Engineer: The target is a flavin reductase-like domain-containing protein: MTVDSAEFTRAMARVPAPVTVATTVTASGEHRGFTGSSFSALSLDPPLVLICLDKKASTHDAFTTAEHFLVNVLARGQAEVALRFAKSGVDRFADGDMVPCERGLPGLAAAAARVACSLHAVMDGGDHSILVGRVETAYVSTRTPLVYSDRAFALPVPADRLTAVR

The starting design is an 89-residue minibinder: NEFIEKAAERIADLLDKKDYEKAIDYILEVIEEIKESPEPEEKYDALVDRAYKLLKGYPEIYAKFARILTALENGNGNVDAAKEEAANQ

Backbone model:
């Protein structure tokens, strides 16, 4: 028994997800990046995270052979960055907002967080590869993280603020 | 937001006049003022967003501000210490 594709995507749209841009540098020194919403903590000991990347993506070979990658958790006001790193056929790095960050990897200074990883494992996930990263260091800010939910960009609201307004 | 809009206008004016170090110093002053104001977290988030958008056309200034702000957020919020730490990177 397998769920209908439309029903599956409708259900997943209700799940609020972090908006991220993963970045890396190829062996030849080229910058690569993609927008994702599948970022998850996986393990505390060792400290592991995962991201998922479409096997057909132009960035797939770069990320599955990279030594390191950076997960940029996007913040309020960075939806345009998310859209740029989801487009095909454009220079995703032309805007100049990516600067050298952890391990010299291109990153967003204004991100809500950055999680710097060594590539720990690449696992099969159907039409996606699962990239497991071992976390070497992280940057955390107080910026409001960008969320994707109900097919729209959104911002989280503290639960106590919601209960204060009827 | 009126507070943030006035700050953004000043930042833009300093950038237009090529007073880049003053622009960074002013942003840091506003960050300090925000600590003493109502809704400091909301104002900080809004100011940082606007500052980075204004600085995007000035890559060296953008990178310098980013290092200072990163040091500020990793430390205890002391501006002078953050500037010193950023200069050592």
């Amino acid at each position: 028994m397998t769920v209908d594709s439309a029903e599956f995507t409708r259900a997943m749209a209700r799940v609020p997800a972090p908006v991220t841009v993963a970045t890396t540098v190829t062996a030849s020194g080229e910058h690569r990046g993609f927008t994702g919403s599948s970022f998850s903590a996986l393990s505390l000991d060792p400290p592991l995270v995962l991201i998922c990347l479409d096997k057909k993506a132009s960035t797939h070979d770069a990320f599955t052979t990279a030594e390191h990658f950076l997960v940029n958790v996007l913040a309020r006001g960075q939806a345009e960055v998310a859209l740029r790193f989801a487009k095909s056929g454009v220079d995703r790095f032309a805007d100049g907002d990516m600067v050298p960050c952890e391990r010299g990897l291109p990153g967003l200074a204004a991100a809500a967080a950055r999680v710097a990883c060594s590539l720990h494992a690449v696992m099969d996930g159907g039409d996606h590869s699962i990239l497991v990263g071992r976390v070497e260091t992280a940057y955390v800010s107080t910026r409001t993280p960008l969320v994707y939910s109900d097919r729209a960009f959104a911002l989280p609201v503290p639960a106590d603020r919601l209960t204060a307004v009827r | 937001n009126e507070f943030i809009e006035k700050a953004a206008e000043r930042i833009a004016d300093l950038l237009d006049k090529k007073d880049y170090e003053k622009a960074i110093d002013y942003i840091l002053e506003v960050i300090e003022e925000i600590k003493e104001s109502p809704e400091p977290e909301e104002k900080y988030d809004a100011l940082v967003d606007r500052a980075y958008k204004l600085l995007k056309g000035y890559p060296e200034i953008y990178a310098k501000f980013a290092r200072i702000l990163t040091a500020l957020e990793n430390g205890n919020g002391n501006v002078d210490a953050a500037k010193e730490e950023a200069a050592n990177q």

Where do they meet?

Analyst: Mostly along target loops. From binder helix 3, Asp45, Val48 and Asp49 engage target Arg143, Tyr52 covers target Ala109 and Ala110, and two lysines make polar contacts. Helix 4 reaches target Asp97, Val99, Ala109, Tyr139 and Ser141. All structures and outcomes here are computed, with no laboratory measurement behind them.

Engineer: Is the binder swap Leu28Lys favourable or unfavourable?

Analyst: Strongly unfavourable, by prediction. Leu28, in helix 2, has no stable target contact, yet the variant cannot be placed reliably. Lysine may disrupt the binder's own hydrophobic packing.

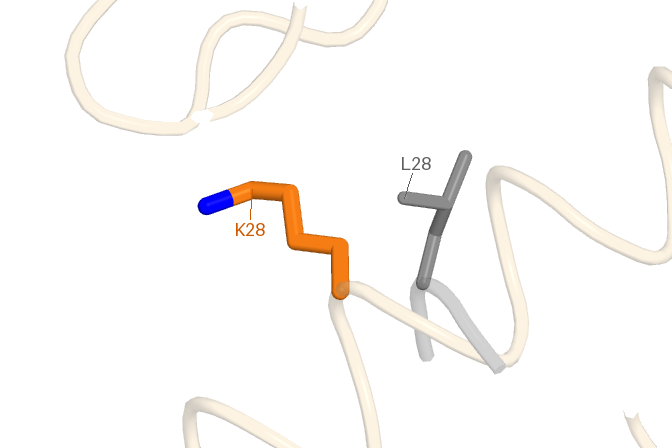
Leu28Lys on the earlier pose, with the old side chain gray and the new orange; target residues, otherwise blue, are too distant to appear. The close-ups each come from a single predicted structure, whose polar contacts are dashed; only those that persist from model to model count as bonds in the text.

Engineer: How does Lys56Thr change binding?

Analyst: It sharply erodes predicted binding. Lys56, in helix 3, forms a salt bridge with target Asp95. Threonine lacks both charge and reach, which probably explains why no convincing complex emerges.

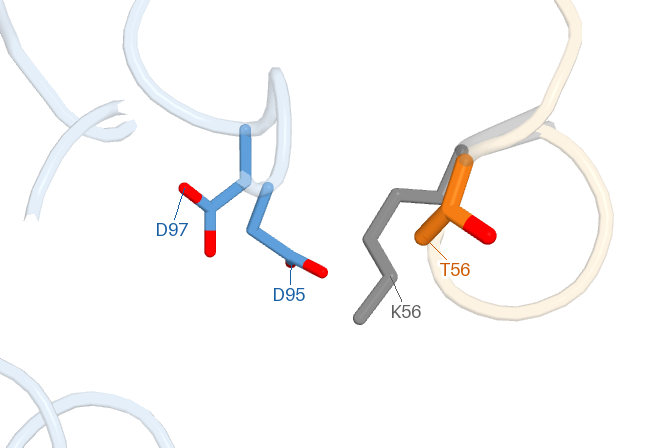
Lys56Thr on the earlier pose, with target Asp95 and Asp97.

Engineer: Is binding worse or better with Leu69Phe?

Analyst: Better, as modelled, and this becomes the working design. The helix 4 leucine has no consistent contact, whereas phenylalanine rests against target Arg143. Aromatic rings suit arginine's flat, charged group. Binder Glu73 also gains packing against target Tyr139, although binder Asp49 loses its salt bridge to Arg143.

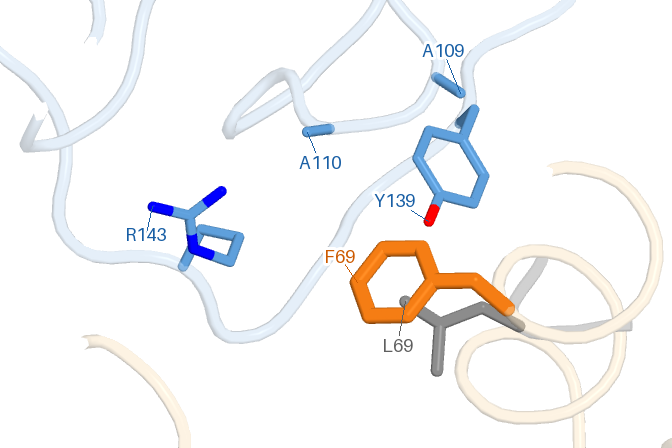
Leu69Phe with target Ala109, Ala110, Tyr139 and Arg143.

Engineer: Does Asp49Asn make a better, worse or equivalent binder?

Analyst: A far worse predicted binder. Asp49 now only grazes target Arg76, Gly77 and Arg143, but asparagine leaves the placement uncertain. Negative charge near two arginines may matter even without a salt bridge.

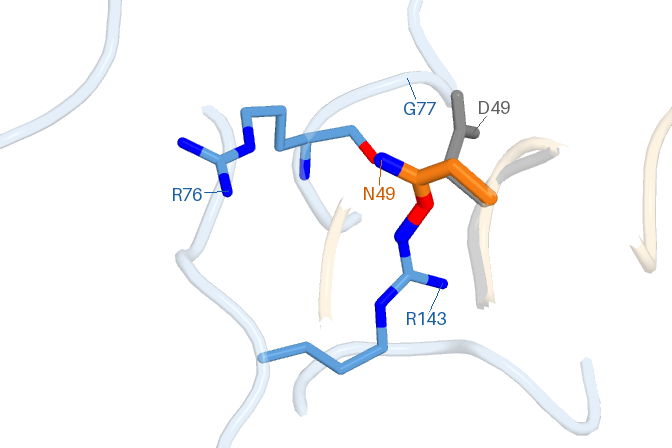
Asp49Asn with target Arg76, Gly77 and Arg143.

Engineer: Is Lys53His favourable or unfavourable?

Analyst: The prediction is strongly unfavourable. Lys53, in helix 3, hydrogen-bonds to the backbone of target Gly77. With histidine there is no dependable pose, perhaps because the shorter, mostly neutral ring cannot replace that bond.

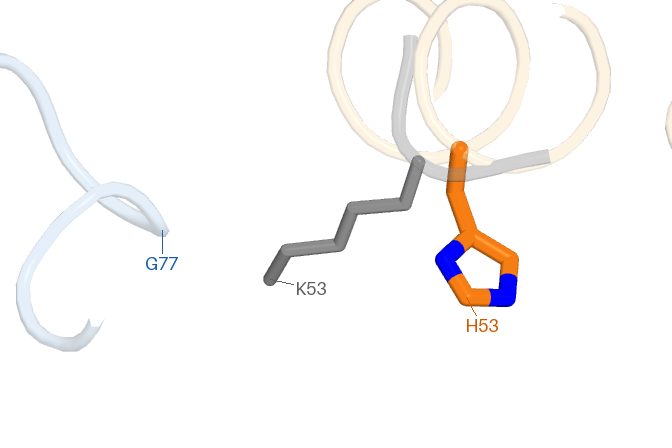
Lys53His with target Gly77.

Engineer: What does Val48Asp do to binding?

Analyst: It greatly weakens modelled binding. Val48 lies against target Arg143, and the variant has no clear placement. Although aspartate can pair with arginine, this spot seems to need nonpolar packing.

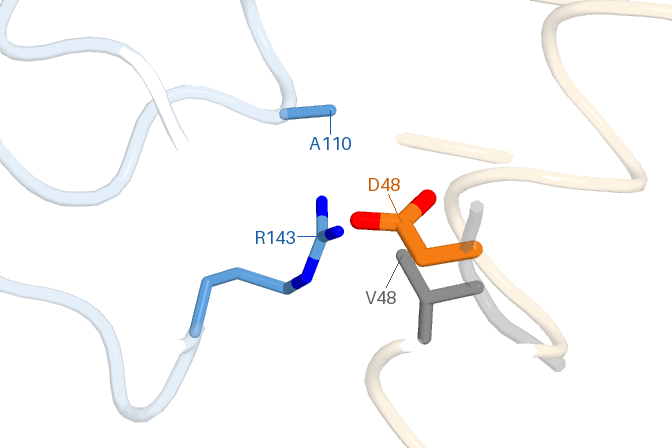
Val48Asp on the earlier pose, with target Ala110 and Arg143.

Engineer: Is binding worse or better with Asn74Gln?

Analyst: Better in the prediction, so it joins the working design. Both amides sit against target Tyr139 from helix 4, and a salt bridge appears between binder Glu41 and target Arg161. Glutamine's extra length may improve the fit, though its partner is unchanged.

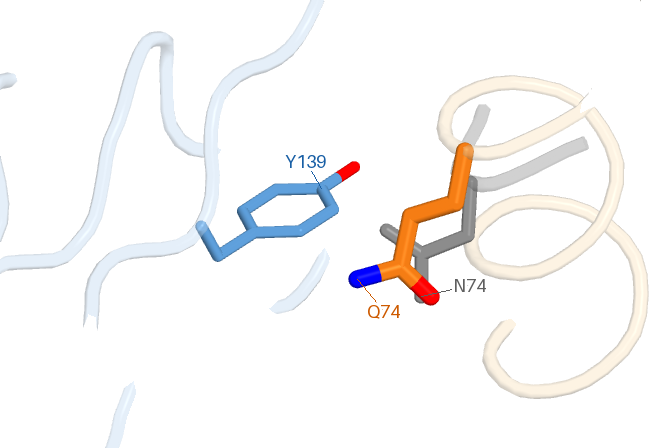
Asn74Gln with target Tyr139.

Engineer: How does Glu39Asp compare: better, worse or equivalent?

Analyst: Far worse, as computed. This binder loop residue has no lasting target contact, yet shortening it leaves the complex unresolved. The contacts do not explain why.

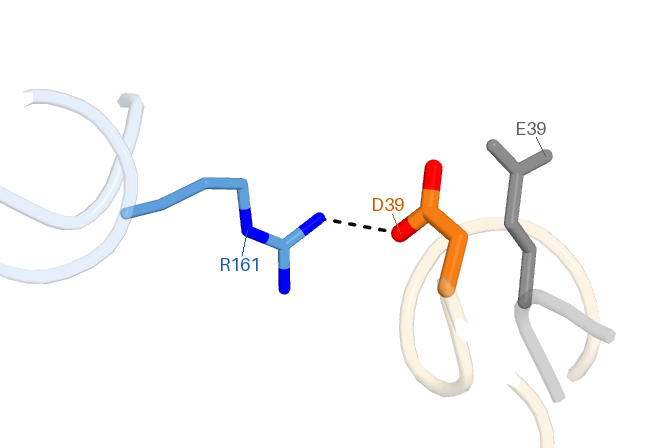
Glu39Asp with target Arg161.

Engineer: With Gln74 now in the binder, is Asp49Asn favourable or unfavourable?

Analyst: Again strongly unfavourable in the prediction. Where aspartate only brushes the target, asparagine hydrogen-bonds to target Arg143 and the Arg76 backbone and touches Gly77. Binder Glu42 and Tyr44 gain contacts too. However, binder Lys53 loses Gly77 and Phe69 loses Arg143. The additions apparently cannot offset those losses and the missing charge.

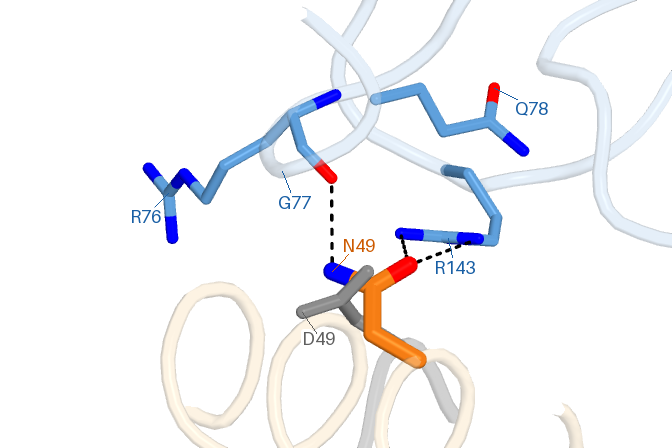
Asp49Asn with target Arg76, Gly77, Gln78 and Arg143.

Engineer: How does Ala63Leu affect binding?

Analyst: It erodes predicted binding. Leucine reaches target Val99 from helix 4, where alanine has no regular partner. But binder Phe69 leaves target Arg143, and binder Glu73 loses the hydrogen bonds it makes to target Thr142 in the working design. The added bulk may displace the helix.

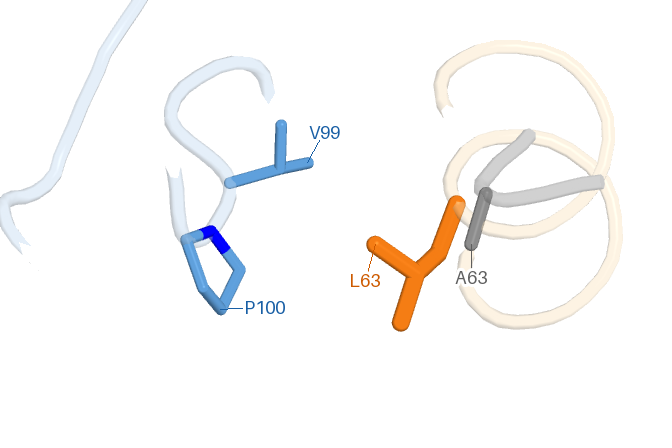
Ala63Leu with target Val99 and Pro100.

Engineer: Is binding worse or better with Glu42Leu?

Analyst: Worse, as modelled. Glu42, in helix 3, forms a salt bridge with target Arg76, while leucine finds no steady partner. Binder Asp49 and Lys56 gain salt bridges, but Lys56 also nears the like-charged target Arg84, and binder Phe69 and Glu73 lose contacts. The original pairing may help hold the binder in register.

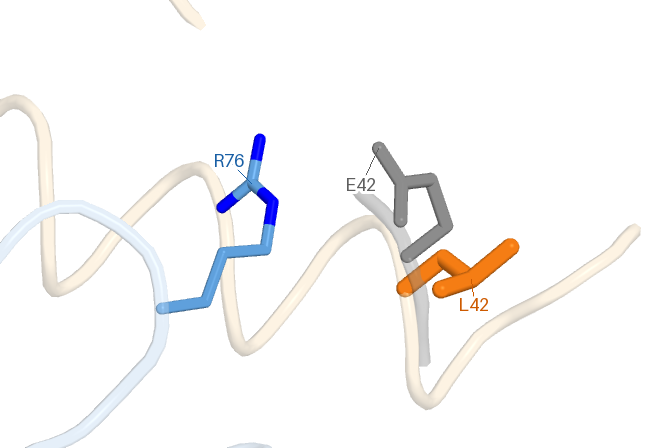
Glu42Leu with target Arg76.

Engineer: Does Glu73Lys give a better, worse or equivalent binder?

Analyst: A far worse one is expected. Glu73, in helix 4, touches target Tyr139, Ser141 and Thr142, hydrogen-bonding to the threonine's backbone and side chain. Lysine reverses the charge and cannot accept hydrogen bonds, plausibly why no reliable pose remains.

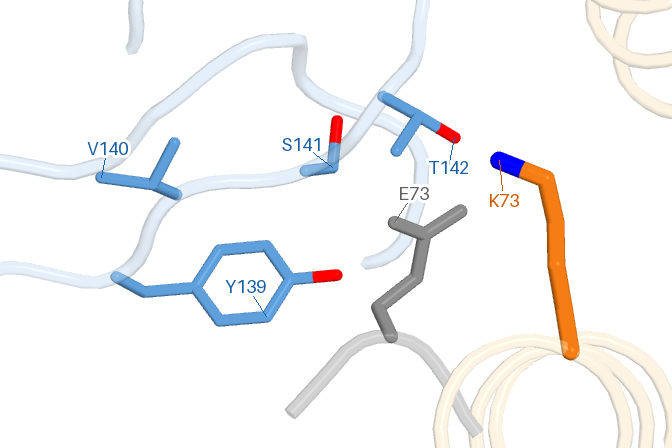
Glu73Lys on the earlier pose, with target Tyr139 through Thr142.

Engineer: Is Tyr62Trp favourable or unfavourable?

Analyst: Strongly unfavourable, by prediction. From helix 4, Tyr62 hydrogen-bonds to the backbone of target Asp97 and leans on Val99. The variant's placement is uncertain; tryptophan lacks the hydroxyl and may be too large.

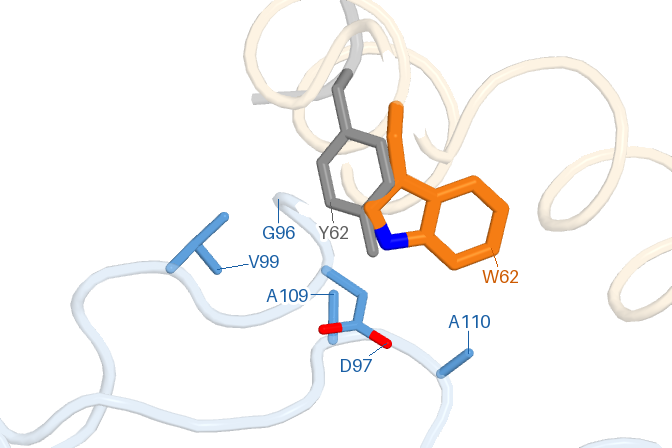
Tyr62Trp on the earlier pose, with target Gly96, Asp97, Val99, Ala109 and Ala110.

Engineer: How does Glu73Gln change binding?

Analyst: It sharply reduces computed binding. Glutamate's bonds to target Thr142 disappear, and glutamine only skims target Arg114 and Tyr139. The binder shifts, gaining a salt bridge to target Glu80 but losing contacts with Gly77, Ala109 and Arg161. Since both lysine and the similarly sized glutamine fare badly, the carboxylate itself seems important.

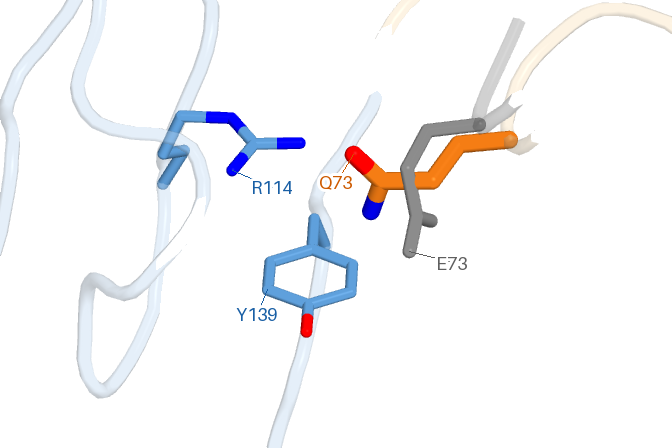
Glu73Gln with target Arg114 and Tyr139, the old binder laid onto the new pose.

Engineer: Is binding worse or better with Tyr52Asp?

Analyst: Neither; predicted binding is about unchanged, and the working design keeps tyrosine at this step. Tyrosine covers target Ala109 and Ala110, aspartate only Ala110. Binder Phe65, Ala66 and Phe69 pick up contacts with those alanines, perhaps compensating for this and for losses at target Arg76, Asp95 and Arg161.

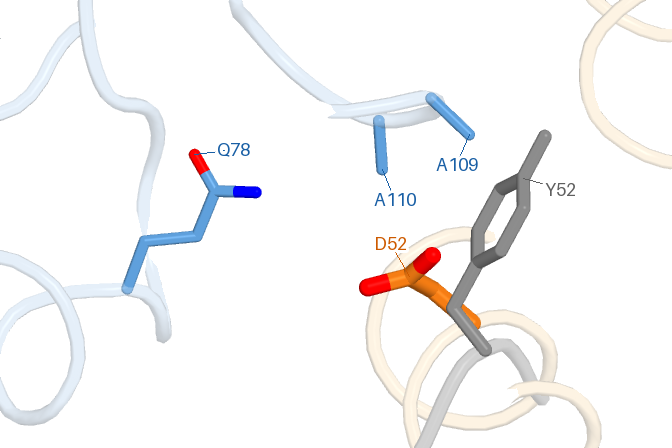
Tyr52Asp with target Gln78, Ala109 and Ala110.

Engineer: And Tyr52Phe: better, worse or equivalent?

Analyst: A better predicted binder, so the swap is kept. Phenylalanine still covers both target alanines, although binder Glu41 loses its salt bridge to target Arg161. Dropping the hydroxyl may suit this nonpolar patch, but the contacts alone do not explain the gain.

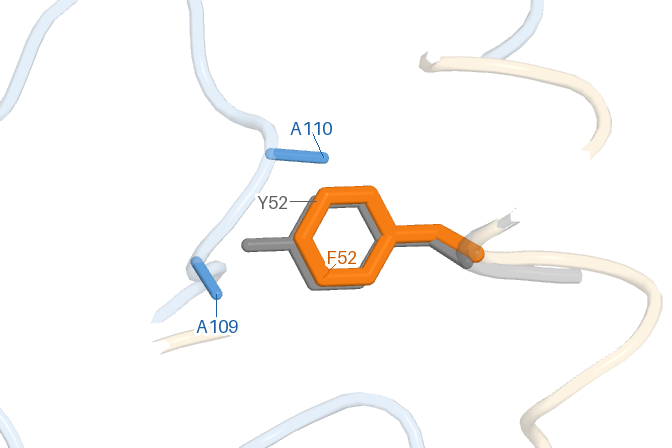
Tyr52Phe with target Ala109 and Ala110.

Engineer: Which design is best overall?

Analyst: Tyr52Phe + Leu69Phe + Asn74Gln, with a confidently modelled interface and far better predicted binding than the start. Its sequence is: NEFIEKAAERIADLLDKKDYEKAIDYILEVIEEIKESPEPEEKYDALVDRAFKLLKGYPEIYAKFARIFTALEQGNGNVDAAKEEAANQ

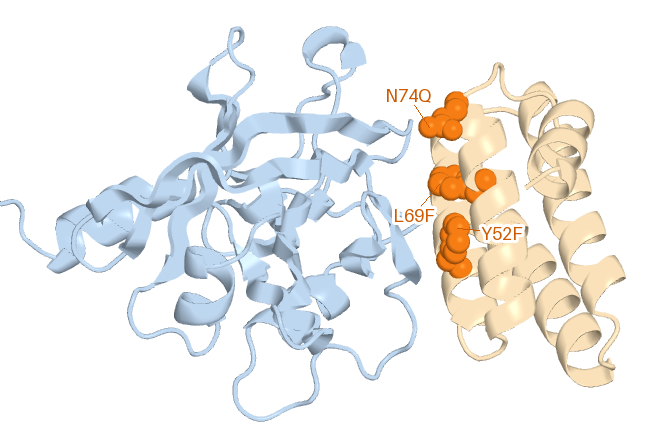
The final complex, target pale blue and binder pale orange, with the side chains of Tyr52Phe + Leu69Phe + Asn74Gln as orange spheres.

Engineer: What does this target want from a binder?

Analyst: The predictions favour nonpolar packing supported by well-placed charges. For packing, that means binder Phe52 over target Ala109 and Ala110, Phe69 against Ala109 and Arg143, Val48 against Arg143, Tyr62 on Asp97 and Val99, and Gln74 on Tyr139.

They favour acids at binder positions 42 and 49, near the target's arginines. Binder Asp45 pairs with target Arg76 and Arg143 and hydrogen-bonds to Thr144, though no step tests it. Long, charged side chains serve elsewhere: binder Lys53 for target Gly77, Lys56 for Asp95, and Glu73 for Thr142.

They disfavour removing those charges, even with a look-alike amide, putting an acid at binder position 48, or adding bulk at 62 or 63. Binder Leu28 and Glu39 are best retained despite lacking steady target contacts, and a new contact is worth judging by what it displaces.